# A minibinder against a thioesterase domain

The target was a thioesterase domain-containing protein from Alphaproteobacteria, and the sequence used may represent a single domain of it.

Target sequence: MRALPPYADLLGLSIAELRDGMPLLTMPFGEAVLGRPGFVHGGAIAGLLEMAAFAALHASLADEADVTVKPVNVSVDYLRGGREKITYALGHVSRLGRRIANVDVSAWQDDPGAPIATARMTMLLRRG

The binding site combined an exposed β-strand, a neighboring helix with its flanking loops, and a segment near the N-terminus. The starting design, a minibinder of 73 residues, met this surface with its second strand, its first helix and nearby loops.

Starting binder sequence: SDGVYVIVTAKNISDDPDEIKYRITVTIVFDDDDFNDDLTEYDYFNLLFKAIFKLFDYLDENGYDDIVKLIVR

Predicted starting complex, target first:
Amino acid sequence: MRALPPYADLLGLSIAELRDGMPLLTMPFGEAVLGRPGFVHGGAIAGLLEMAAFAALHASLADEADVTVKPVNVSVDYLRGGREKITYALGHVSRLGRRIANVDVSAWQDDPGAPIATARMTMLLRRG
Amino acid sequence: SDGVYVIVTAKNISDDPDEIKYRITVTIVFDDDDFNDDLTEYDYFNLLFKAIFKLFDYLDENGYDDIVKLIVR
């Protein structure tokens, strides 16, 4: 099953649509994701980015059975503070090899051209 | 431990001396490059989530100035 990990429910994450085959995730603003007053919690933003990467990679692996994914390296750049509104994230699988995948992720609120954070994840793959 | 290194850097990107801005980069590295048979895919992502969430709980309580003091320049 390609269900998101349980902490996706903690953050209120939903898959809104597919863009070019990649799941677009949403994270509503509320108490669960509040950081400093007026700002989205940086850990919540990272969780959103991680789940967008998870979803993008598993969408790319949809024709394969029994693939297990493990993060190896995750780098998150926080570019600006998230405000009291919905946040979006979209992943892009930049490399999909036999044992290693790279996924680039962007999170934004108003304009995908002006992300609030971006991430690059390296994932280890185990088939079978 | 359970197997993560956390590396935090901050870069001052302020354009306006009255409005200080930082770019924070958080890098999480798992300290092994293989699978632990006792851990599921979800367990790995949960470890990642917990590490970063705990970091930002700390930063929100104590201020972001501590990161600046820890930056390797």
């Amino acid at each position: 099953m390609r269900a998101l990990p349980p902490y996706a429910d903690l953050l209120g994450l939903s898959i809104a649509e597919l863009r070019d085959g990649m799941p677009l995730l949403t994270m509503p603003f509320g108490e669960a994701v509040l950081g400093r007053p007026g700002f989205v919690h940086g850990g919540a933003i990272a969780g959103l980015l991680e789940m967008a990467a998870f979803a993008a990679l598993h969408a790319s692996l949809a024709d394969e059975a029994d693939v297990t994914v493990k993060p190896v390296n995750v780098s998150v750049d926080y570019l600006r503070g998230g405000r009291e509104k919905i946040t979006y994230a979209l992943g892009h699988v930049s490399r999909l090899g036999r044992r290693i995948a790279n996924v680039d992720v962007s999170a934004w609120q108003d304009d995908p051209g002006a992300p609030i954070a971006t991430a690059r994840m390296t994932m280890l793959l185990r088939r079978g | 431990s359970d197997g993560v290194y956390v590396i935090v850097t901050a870069k001052n990107i302020s354009d306006d001396p009255d409005e200080i801005k930082y770019r924070i980069t958080v890098t999480i590295v798992f300290d092994d490059d293989d699978f632990n048979d006792d851990l599921t895919e979800y367990d790995y992502f949960n470890l990642l989530f917990k590490a970063i969430f705990k970091l930002f709980d700390y930063l929100d309580e104590n201020g972001y100035d501590d990161i600046v003091k820890l930056i390797v320049r």

All structures and outcomes described here were computed, not measured. At each step a script edited the baseline, meaning the best design so far, and the variant was compared with that baseline. Edited positions always belong to the binder, and target residues are identified as such.

## The helix face and the loop beside target Lys70

In step 1, once Phe53 was changed to Trp, the binder was predicted to grip the target more tightly than the starting design did. Both rings at this helix position rested against target His41, Gly43 and Ala44, while binder Phe56 lost its contact with target Gly43. Small residues such as glycine and alanine leave the backbone accessible, and the broader indole may have covered that shallow surface better. Trp53 was carried forward.

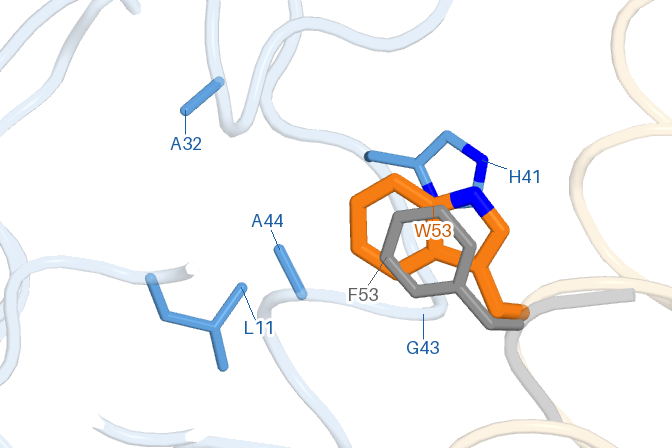
Phe53 to Trp, with the old side chain in gray, the new one in orange, and target Leu11, Ala32, His41, Gly43 and Ala44 in blue. Throughout, dashed lines are the polar contacts of just the one model drawn; the text follows the consensus of the predictions, so the two can differ.

The Asp34 to Thr variant of step 2 showed neither gain nor loss in predicted binding. In this loop, Asp34 had made a hydrogen bond involving the backbone with target Lys70, whereas threonine only grazed target Lys70 and Leu124. Packing also lapsed between binder Ile24 and target Tyr78, and between binder Phe30 and target Lys70. These contacts appeared dispensable here, and the baseline stood.

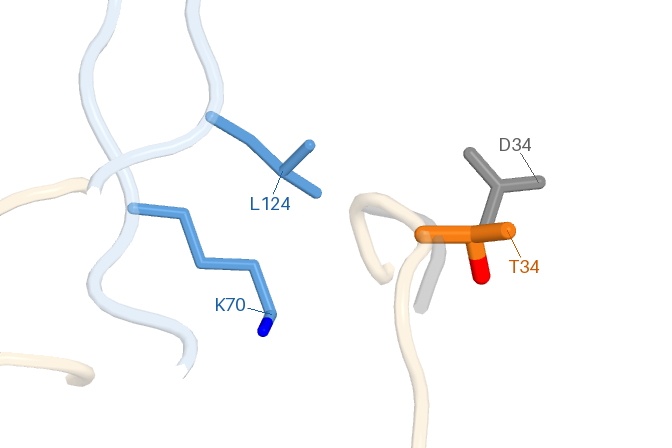
Asp34 to Thr beside target Lys70 and Leu124.

Step 3, Phe30 to Leu, was neutral for modelled binding. Either side chain at this strand position lay against target Lys70. The methylene groups of a lysine can accommodate an aliphatic neighbor as well as an aromatic one, which may explain the tolerance. The edit was not retained.

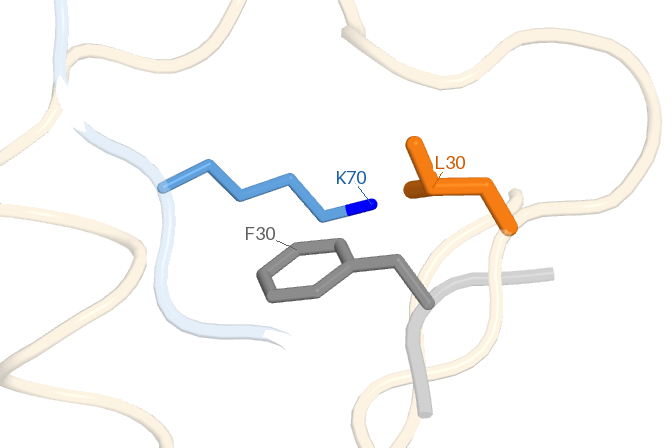
Phe30 to Leu near target Lys70, with the old binder laid onto the new pose.

Step 4 combined Ile52 to Arg with Asp57 to His, both in the helix. Relative to the baseline, predicted affinity was greatly lowered. Arg52 kept the isoleucine's contact with target Ala46, and added a hydrogen bond to the backbone of target Gly43 and a salt bridge with target Glu50. His57, however, lost the aspartate's hydrogen bond to target His41 and found no stable partner. Among other rearrangements, binder Phe49 parted from target Leu11.

Confining a large charged group where isoleucine had fitted may have cost more than the new bonds repaid, or the bond to target His41 may have been important. The paired edits could not separate these explanations, and both were discarded.

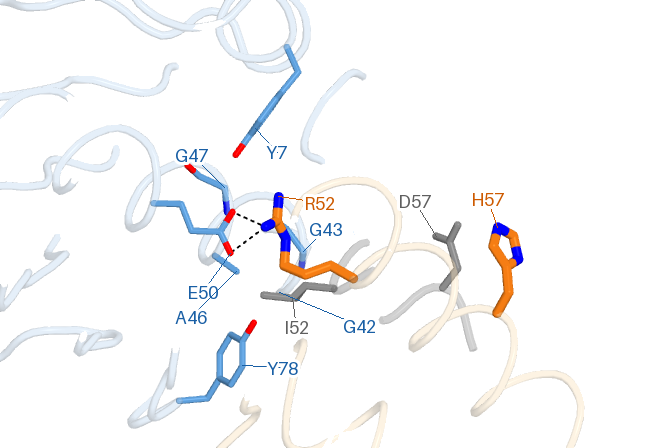
Ile52 to Arg and Asp57 to His, with target residues including Gly43, Ala46 and Glu50.

## The paired strands

In step 5, carrying Tyr22 to Lys, the binder formed a predicted interaction that matched the baseline's. Old and new side chains alike only brushed target Tyr78, so this strand position probably had little riding on its aromatic ring. Tyr22 stayed.

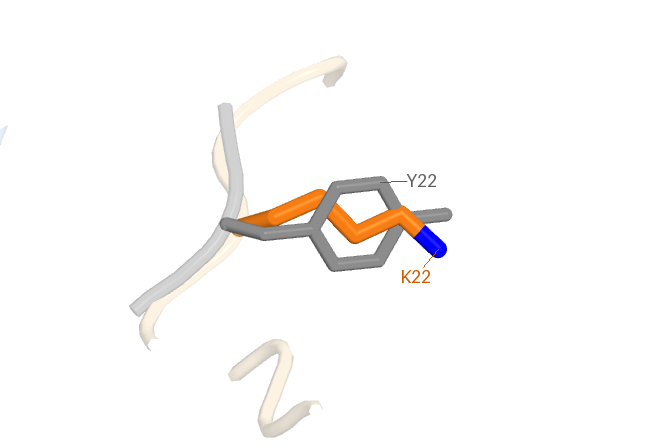
Tyr22 to Lys, with no target residue close enough to be drawn.

With Thr27 changed to Gln in step 6, the binder was expected to hold the target about as tightly as before. Threonine had made glancing contact with target Asn73, and the longer glutamine extended this to target Val74 without settling firmly on either. The edit was set aside.

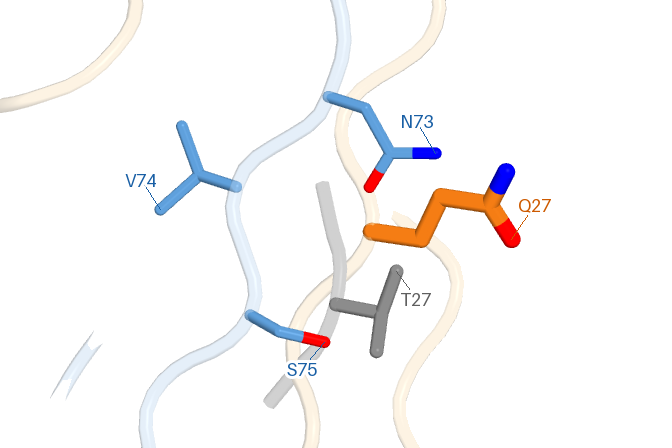
Thr27 to Gln opposite target Asn73, Val74 and Ser75.

The Thr27 to Met variant of step 7 brought no change in predicted binding. Methionine skimmed target Asn73, Val74 and Ser75, and elsewhere binder Asp60 gained a salt bridge with target Arg36. Since small polar, long polar and hydrophobic residues fared alike, the side chain at position 27 seemed to contribute little. Threonine remained.

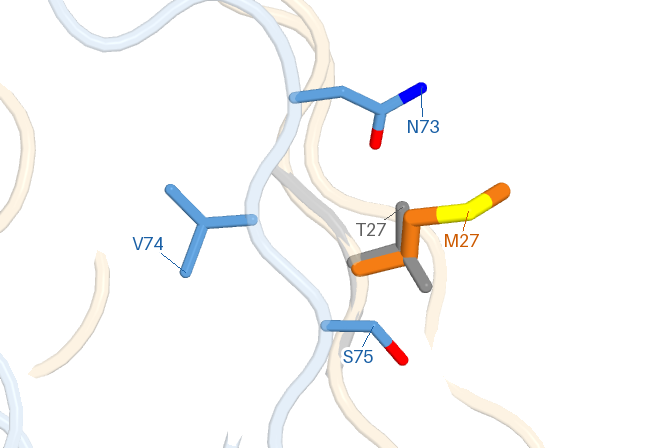
Thr27 to Met opposite target Asn73, Val74 and Ser75.

Step 8, Val26 to Ala, counted as a gain for predicted binding. Valine had scarcely reached target Val74. Alanine formed a backbone-to-backbone hydrogen bond with that residue, along with a backbone hydrogen bond to target Asn73. A smaller side chain plausibly let the strands approach more closely. The gain came even though binder Asp37 lost its salt bridge with target Arg126 and binder Leu48 left target Glu50. Ala26 joined the baseline.

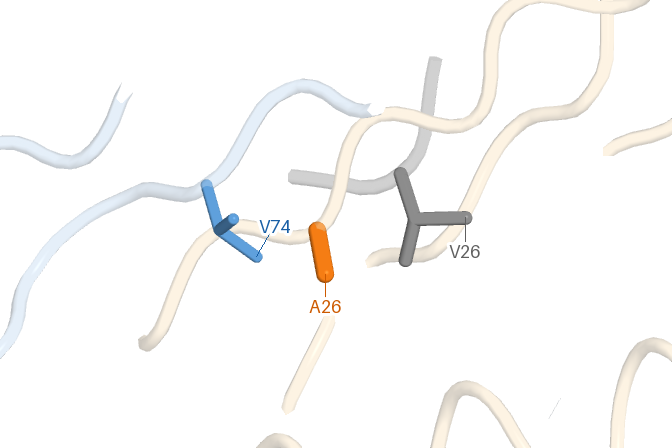
Val26 to Ala near target Val74, with the old binder laid onto the new pose.

## Side chains around the strand and helix

Step 9 paired Arg23 to Glu in the strand with Leu48 to Met in the helix. Computed affinity was neither raised nor lowered. Position 23 exchanged a salt bridge with target Asp77 for a like-charge approach to it, but also shed an unfavorable proximity to target Arg120. Met48 kept the contact with target Pro71 and spread onto target Glu50, Asn73 and Val74. The effects may have cancelled or may each have been small, and neither edit was kept.

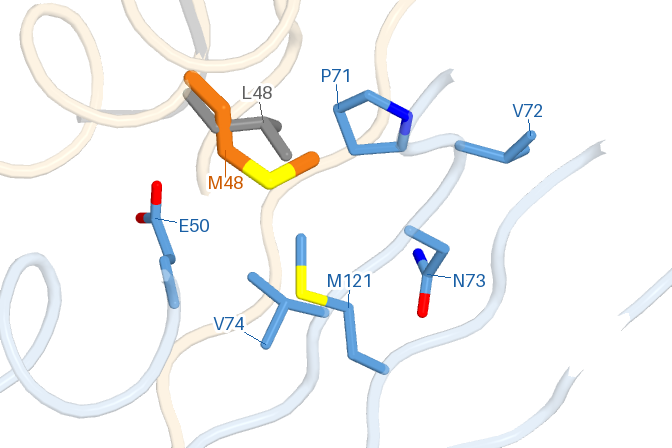
Leu48 to Met among target Glu50, Pro71, Val72, Asn73, Val74 and Met121.

In step 10, carrying Phe35 to Arg and Tyr42 to Phe, the binder matched the baseline in modelled binding strength. Phe35, in a loop, had nestled among target Thr68, Lys70, Leu124, Leu125 and Arg126, whereas arginine made no lasting contact. In the helix, Phe42 preserved the ring's packing against target Leu4, Pro5, Pro6 and Phe54 but lacked the hydroxyl to bond with the backbone of target Ala3. The contacts did not explain why these losses cost so little. The baseline was unchanged.

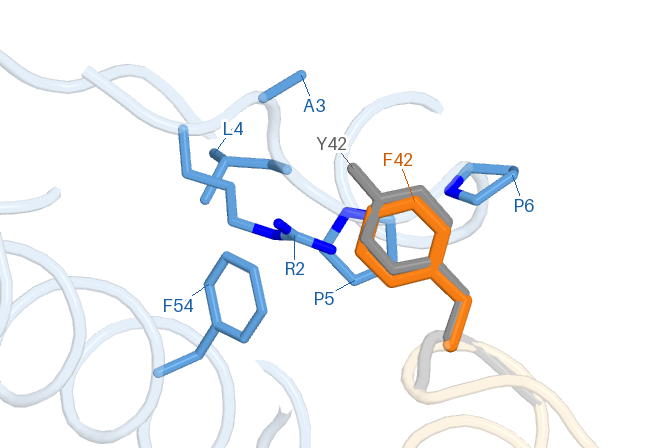
Tyr42 to Phe beside target Arg2, Ala3, Leu4, Pro5, Pro6 and Phe54.

Once Ile24 was changed to Val in step 11, the predicted grip on the target tightened. This strand residue kept its backbone pairing with target Val76 and its packing against target Tyr78. Binder Thr25 gained a hydrogen bond to target Ser75, and binder Asp60 a salt bridge with target Arg36, while some contacts with target Val69 and Pro71 disappeared. Trimming the side chain may have let the strand seat more comfortably. Val24 was carried forward.

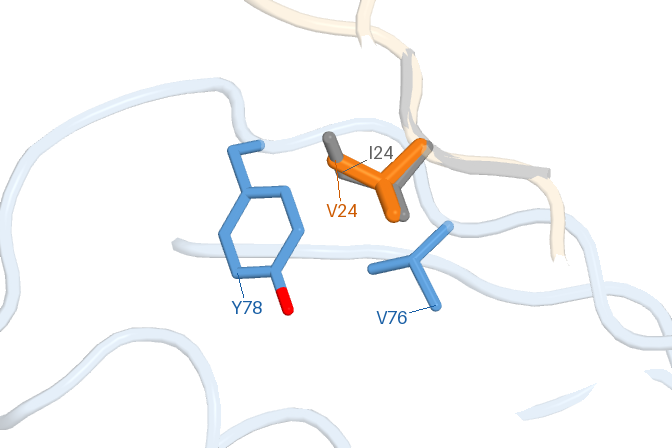
Ile24 to Val beside target Val76 and Tyr78.

The Lys21 to Phe variant of step 12 was predicted to bind no better and no worse. Both residues at this loop position leaned on target Leu79, and small gains and losses occurred elsewhere. The hydrocarbon portion of lysine apparently served that leucine as well as a ring did, and Lys21 stayed.

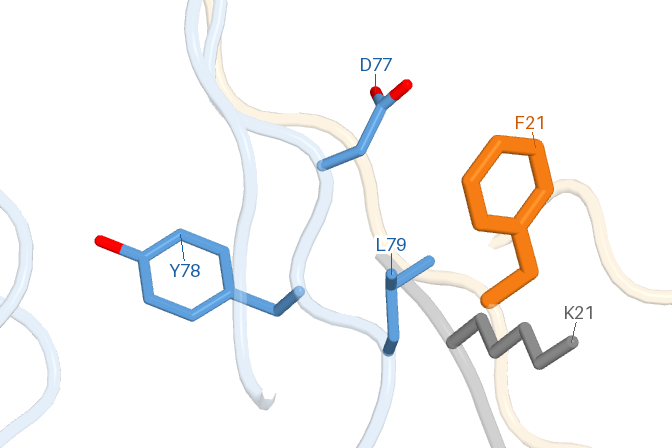
Lys21 to Phe near target Asp77, Tyr78 and Leu79.

## The surfaces near target Tyr78, Tyr7 and Lys70

Step 13, Phe30 to Gln together with Phe56 to Asn, improved predicted binding. In the strand, Phe30 had rested on target Lys70 and Val72, whereas glutamine only grazed the lysine. In the helix, Phe56 had lain against target His41, Gly42 and Tyr78. Asparagine kept the glycine contact and formed a hydrogen bond to the tyrosine.

Elsewhere, binder Tyr22 settled onto target Tyr78, binder Ile28 returned to target Pro71, and binder Glu41 regained a bond to the backbone of target Val69, although the salt bridge from binder Asp60 was lost. Removing bulk may have eased the overall fit, but the credit belonged to the pair. Both edits entered the baseline.

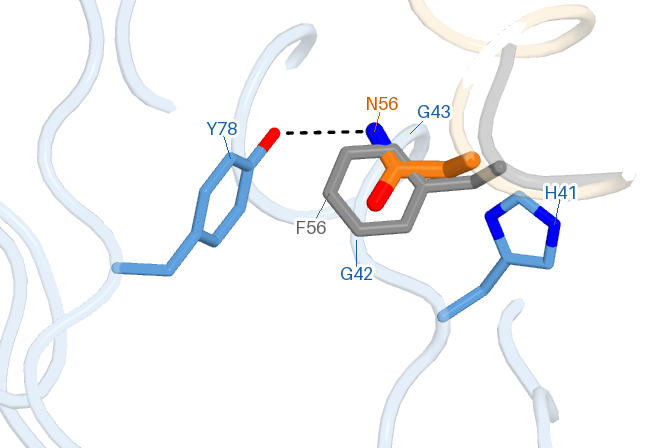
Phe56 to Asn among target His41, Gly42, Gly43 and Tyr78.

Step 14 changed Asn46 to Asp, and computed affinity stayed level with the baseline. The helix residue's contact with target Tyr7 became fainter, and the new carboxylate formed no salt bridge. That contact appeared to matter little, and Asn46 was retained.

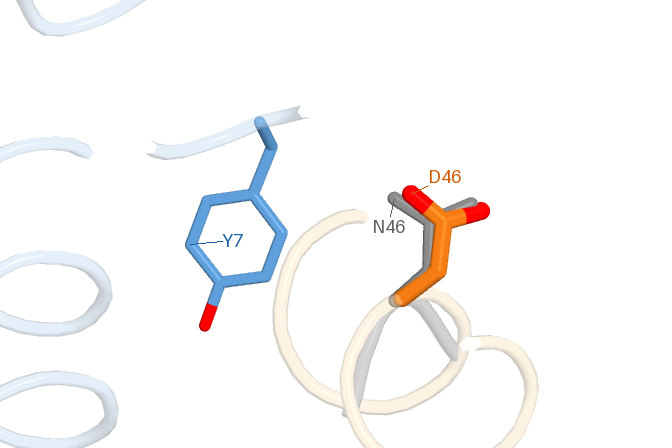
Asn46 to Asp beside target Tyr7.

In step 15, carrying Val29 to Ile and Asn56 to Phe, the binder formed an interaction predicted to equal the baseline's. Neither residue at strand position 29 engaged the target steadily. The restored Phe56 touched target Gly42 and Tyr78, replacing the hydrogen bond to the tyrosine with packing, and binder Trp53 lost a hydrogen bond to target His41. This suggested that Asn56 was not essential to the gain in step 13, although the accompanying edit prevented a clean test. Neither edit was adopted.

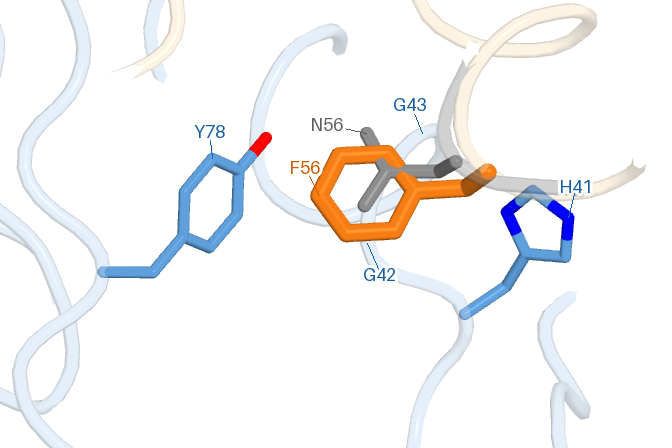
Asn56 to Phe among target His41, Gly42, Gly43 and Tyr78.

With Lys21 changed to Arg in step 16, the expected grip was about as tight as the baseline's. Arginine kept the packing against target Leu79 and added a hydrogen bond to its backbone, but brought positive charge close to target Arg80. Repulsion may have offset the bond, or, given the phenylalanine result, the position may simply have been permissive. Lysine remained.

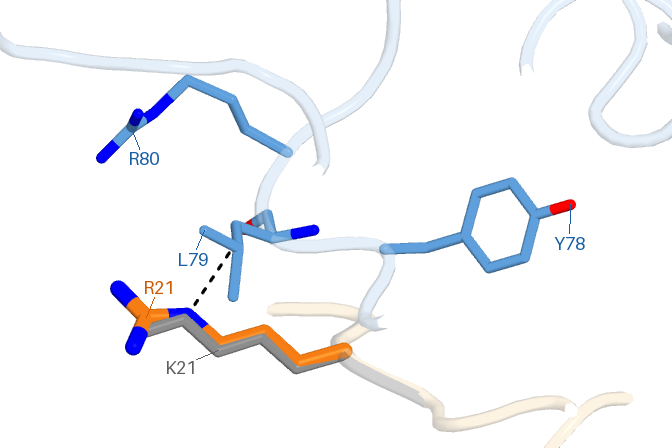
Lys21 to Arg near target Tyr78, Leu79 and Arg80.

The variant of step 17, with Asn46 to Ile and Phe49 to Tyr in the helix, gave no predicted gain or loss. Ile46 lay against target Tyr7 as asparagine had. Tyr49 stayed on target Tyr7 and Gly47, lost target Leu11 and gained a backbone hydrogen bond with target Glu50. The trade of nonpolar contact for a polar one seemed roughly even in this pairing, and both edits were set aside.

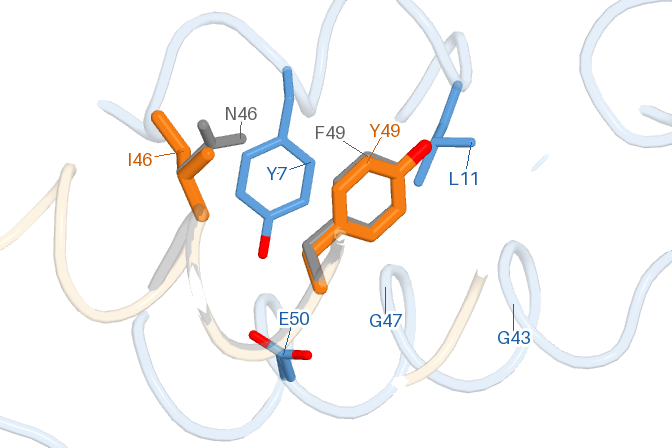
Phe49 to Tyr and Asn46 to Ile with target Tyr7, Leu11, Gly43, Gly47 and Glu50.

Step 18, Ile28 to Met, was neutral for modelled binding. The side chain moved from target Pro71 to target Lys70 and Val72, while backbone pairing with that valine persisted. Binder Asp34 gained a salt bridge with target Arg99, and several helix contacts came or went. The preserved strand pairing may have mattered more than the exact side-chain fit. Ile28 stayed.

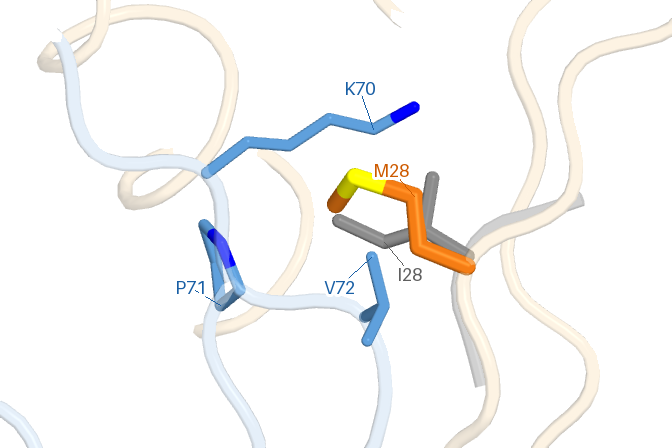
Ile28 to Met beside target Lys70, Pro71 and Val72.

Step 19 changed Gln30 to Glu. Relative to the baseline, predicted affinity neither rose nor fell. A glancing contact with target Lys70 became a salt bridge, but charged groups give up favorable interactions with water when they pair, which may have left little net benefit. Gln30 was retained.

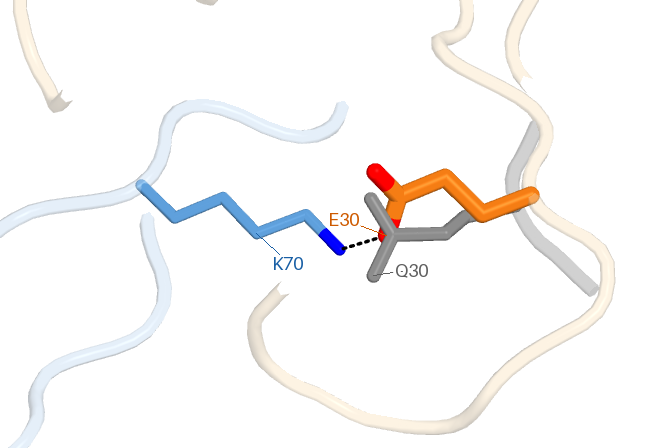
Gln30 to Glu beside target Lys70.

## The whole interface

The best design was the one produced in step 13. It carried Ile24 to Val, Val26 to Ala, Phe30 to Gln, Phe53 to Trp and Phe56 to Asn. It ranked far above the start in predicted binding, and its interface was modelled with confidence.

Final binder sequence: SDGVYVIVTAKNISDDPDEIKYRVTATIVQDDDDFNDDLTEYDYFNLLFKAIWKLNDYLDENGYDDIVKLIVR

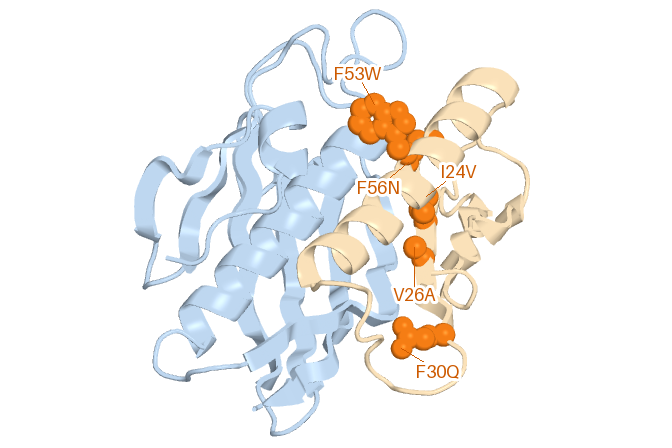
The final complex, with the target in pale blue, the binder in pale orange, and side chains that differ from the start as orange spheres.

The predictions favored a binder strand paired closely with the target's exposed strand. Binder positions 22, 24, 26 and 28 bonded through the backbone to target Tyr78, Val76, Val74 and Val72, respectively, a register shifted by two residues from the starting model. Compact side chains suited this arrangement, with valine preferred to isoleucine at 24 and alanine to valine at 26. Position 30 needed no aromatic ring, and glutamine and glutamate served equally there.

Along the binder helix, the predictions favored tryptophan at 53 against target His41, Gly43 and Ala44. The best model also retained a largely hydrophobic face, with binder Tyr42 on the target's N-terminal segment, Phe45 on target Met51 and Phe54, Leu48 on target Pro71, Phe49 on target Tyr7, and Ile52 on target Ala46. Binder Glu41 and Asp57 supplied hydrogen bonds to target His58 and His41. The individual contributions of these retained residues were not isolated, and position 56 appeared to accept either asparagine or phenylalanine.

The combination to avoid, according to the predictions, was arginine at 52 with histidine at 57. Larger side chains at 21 and 27 and an added salt bridge at 30 offered no advantage. The favored binder had a compact paired strand beside a helix rich in aromatic residues that covered the target's shallow surface.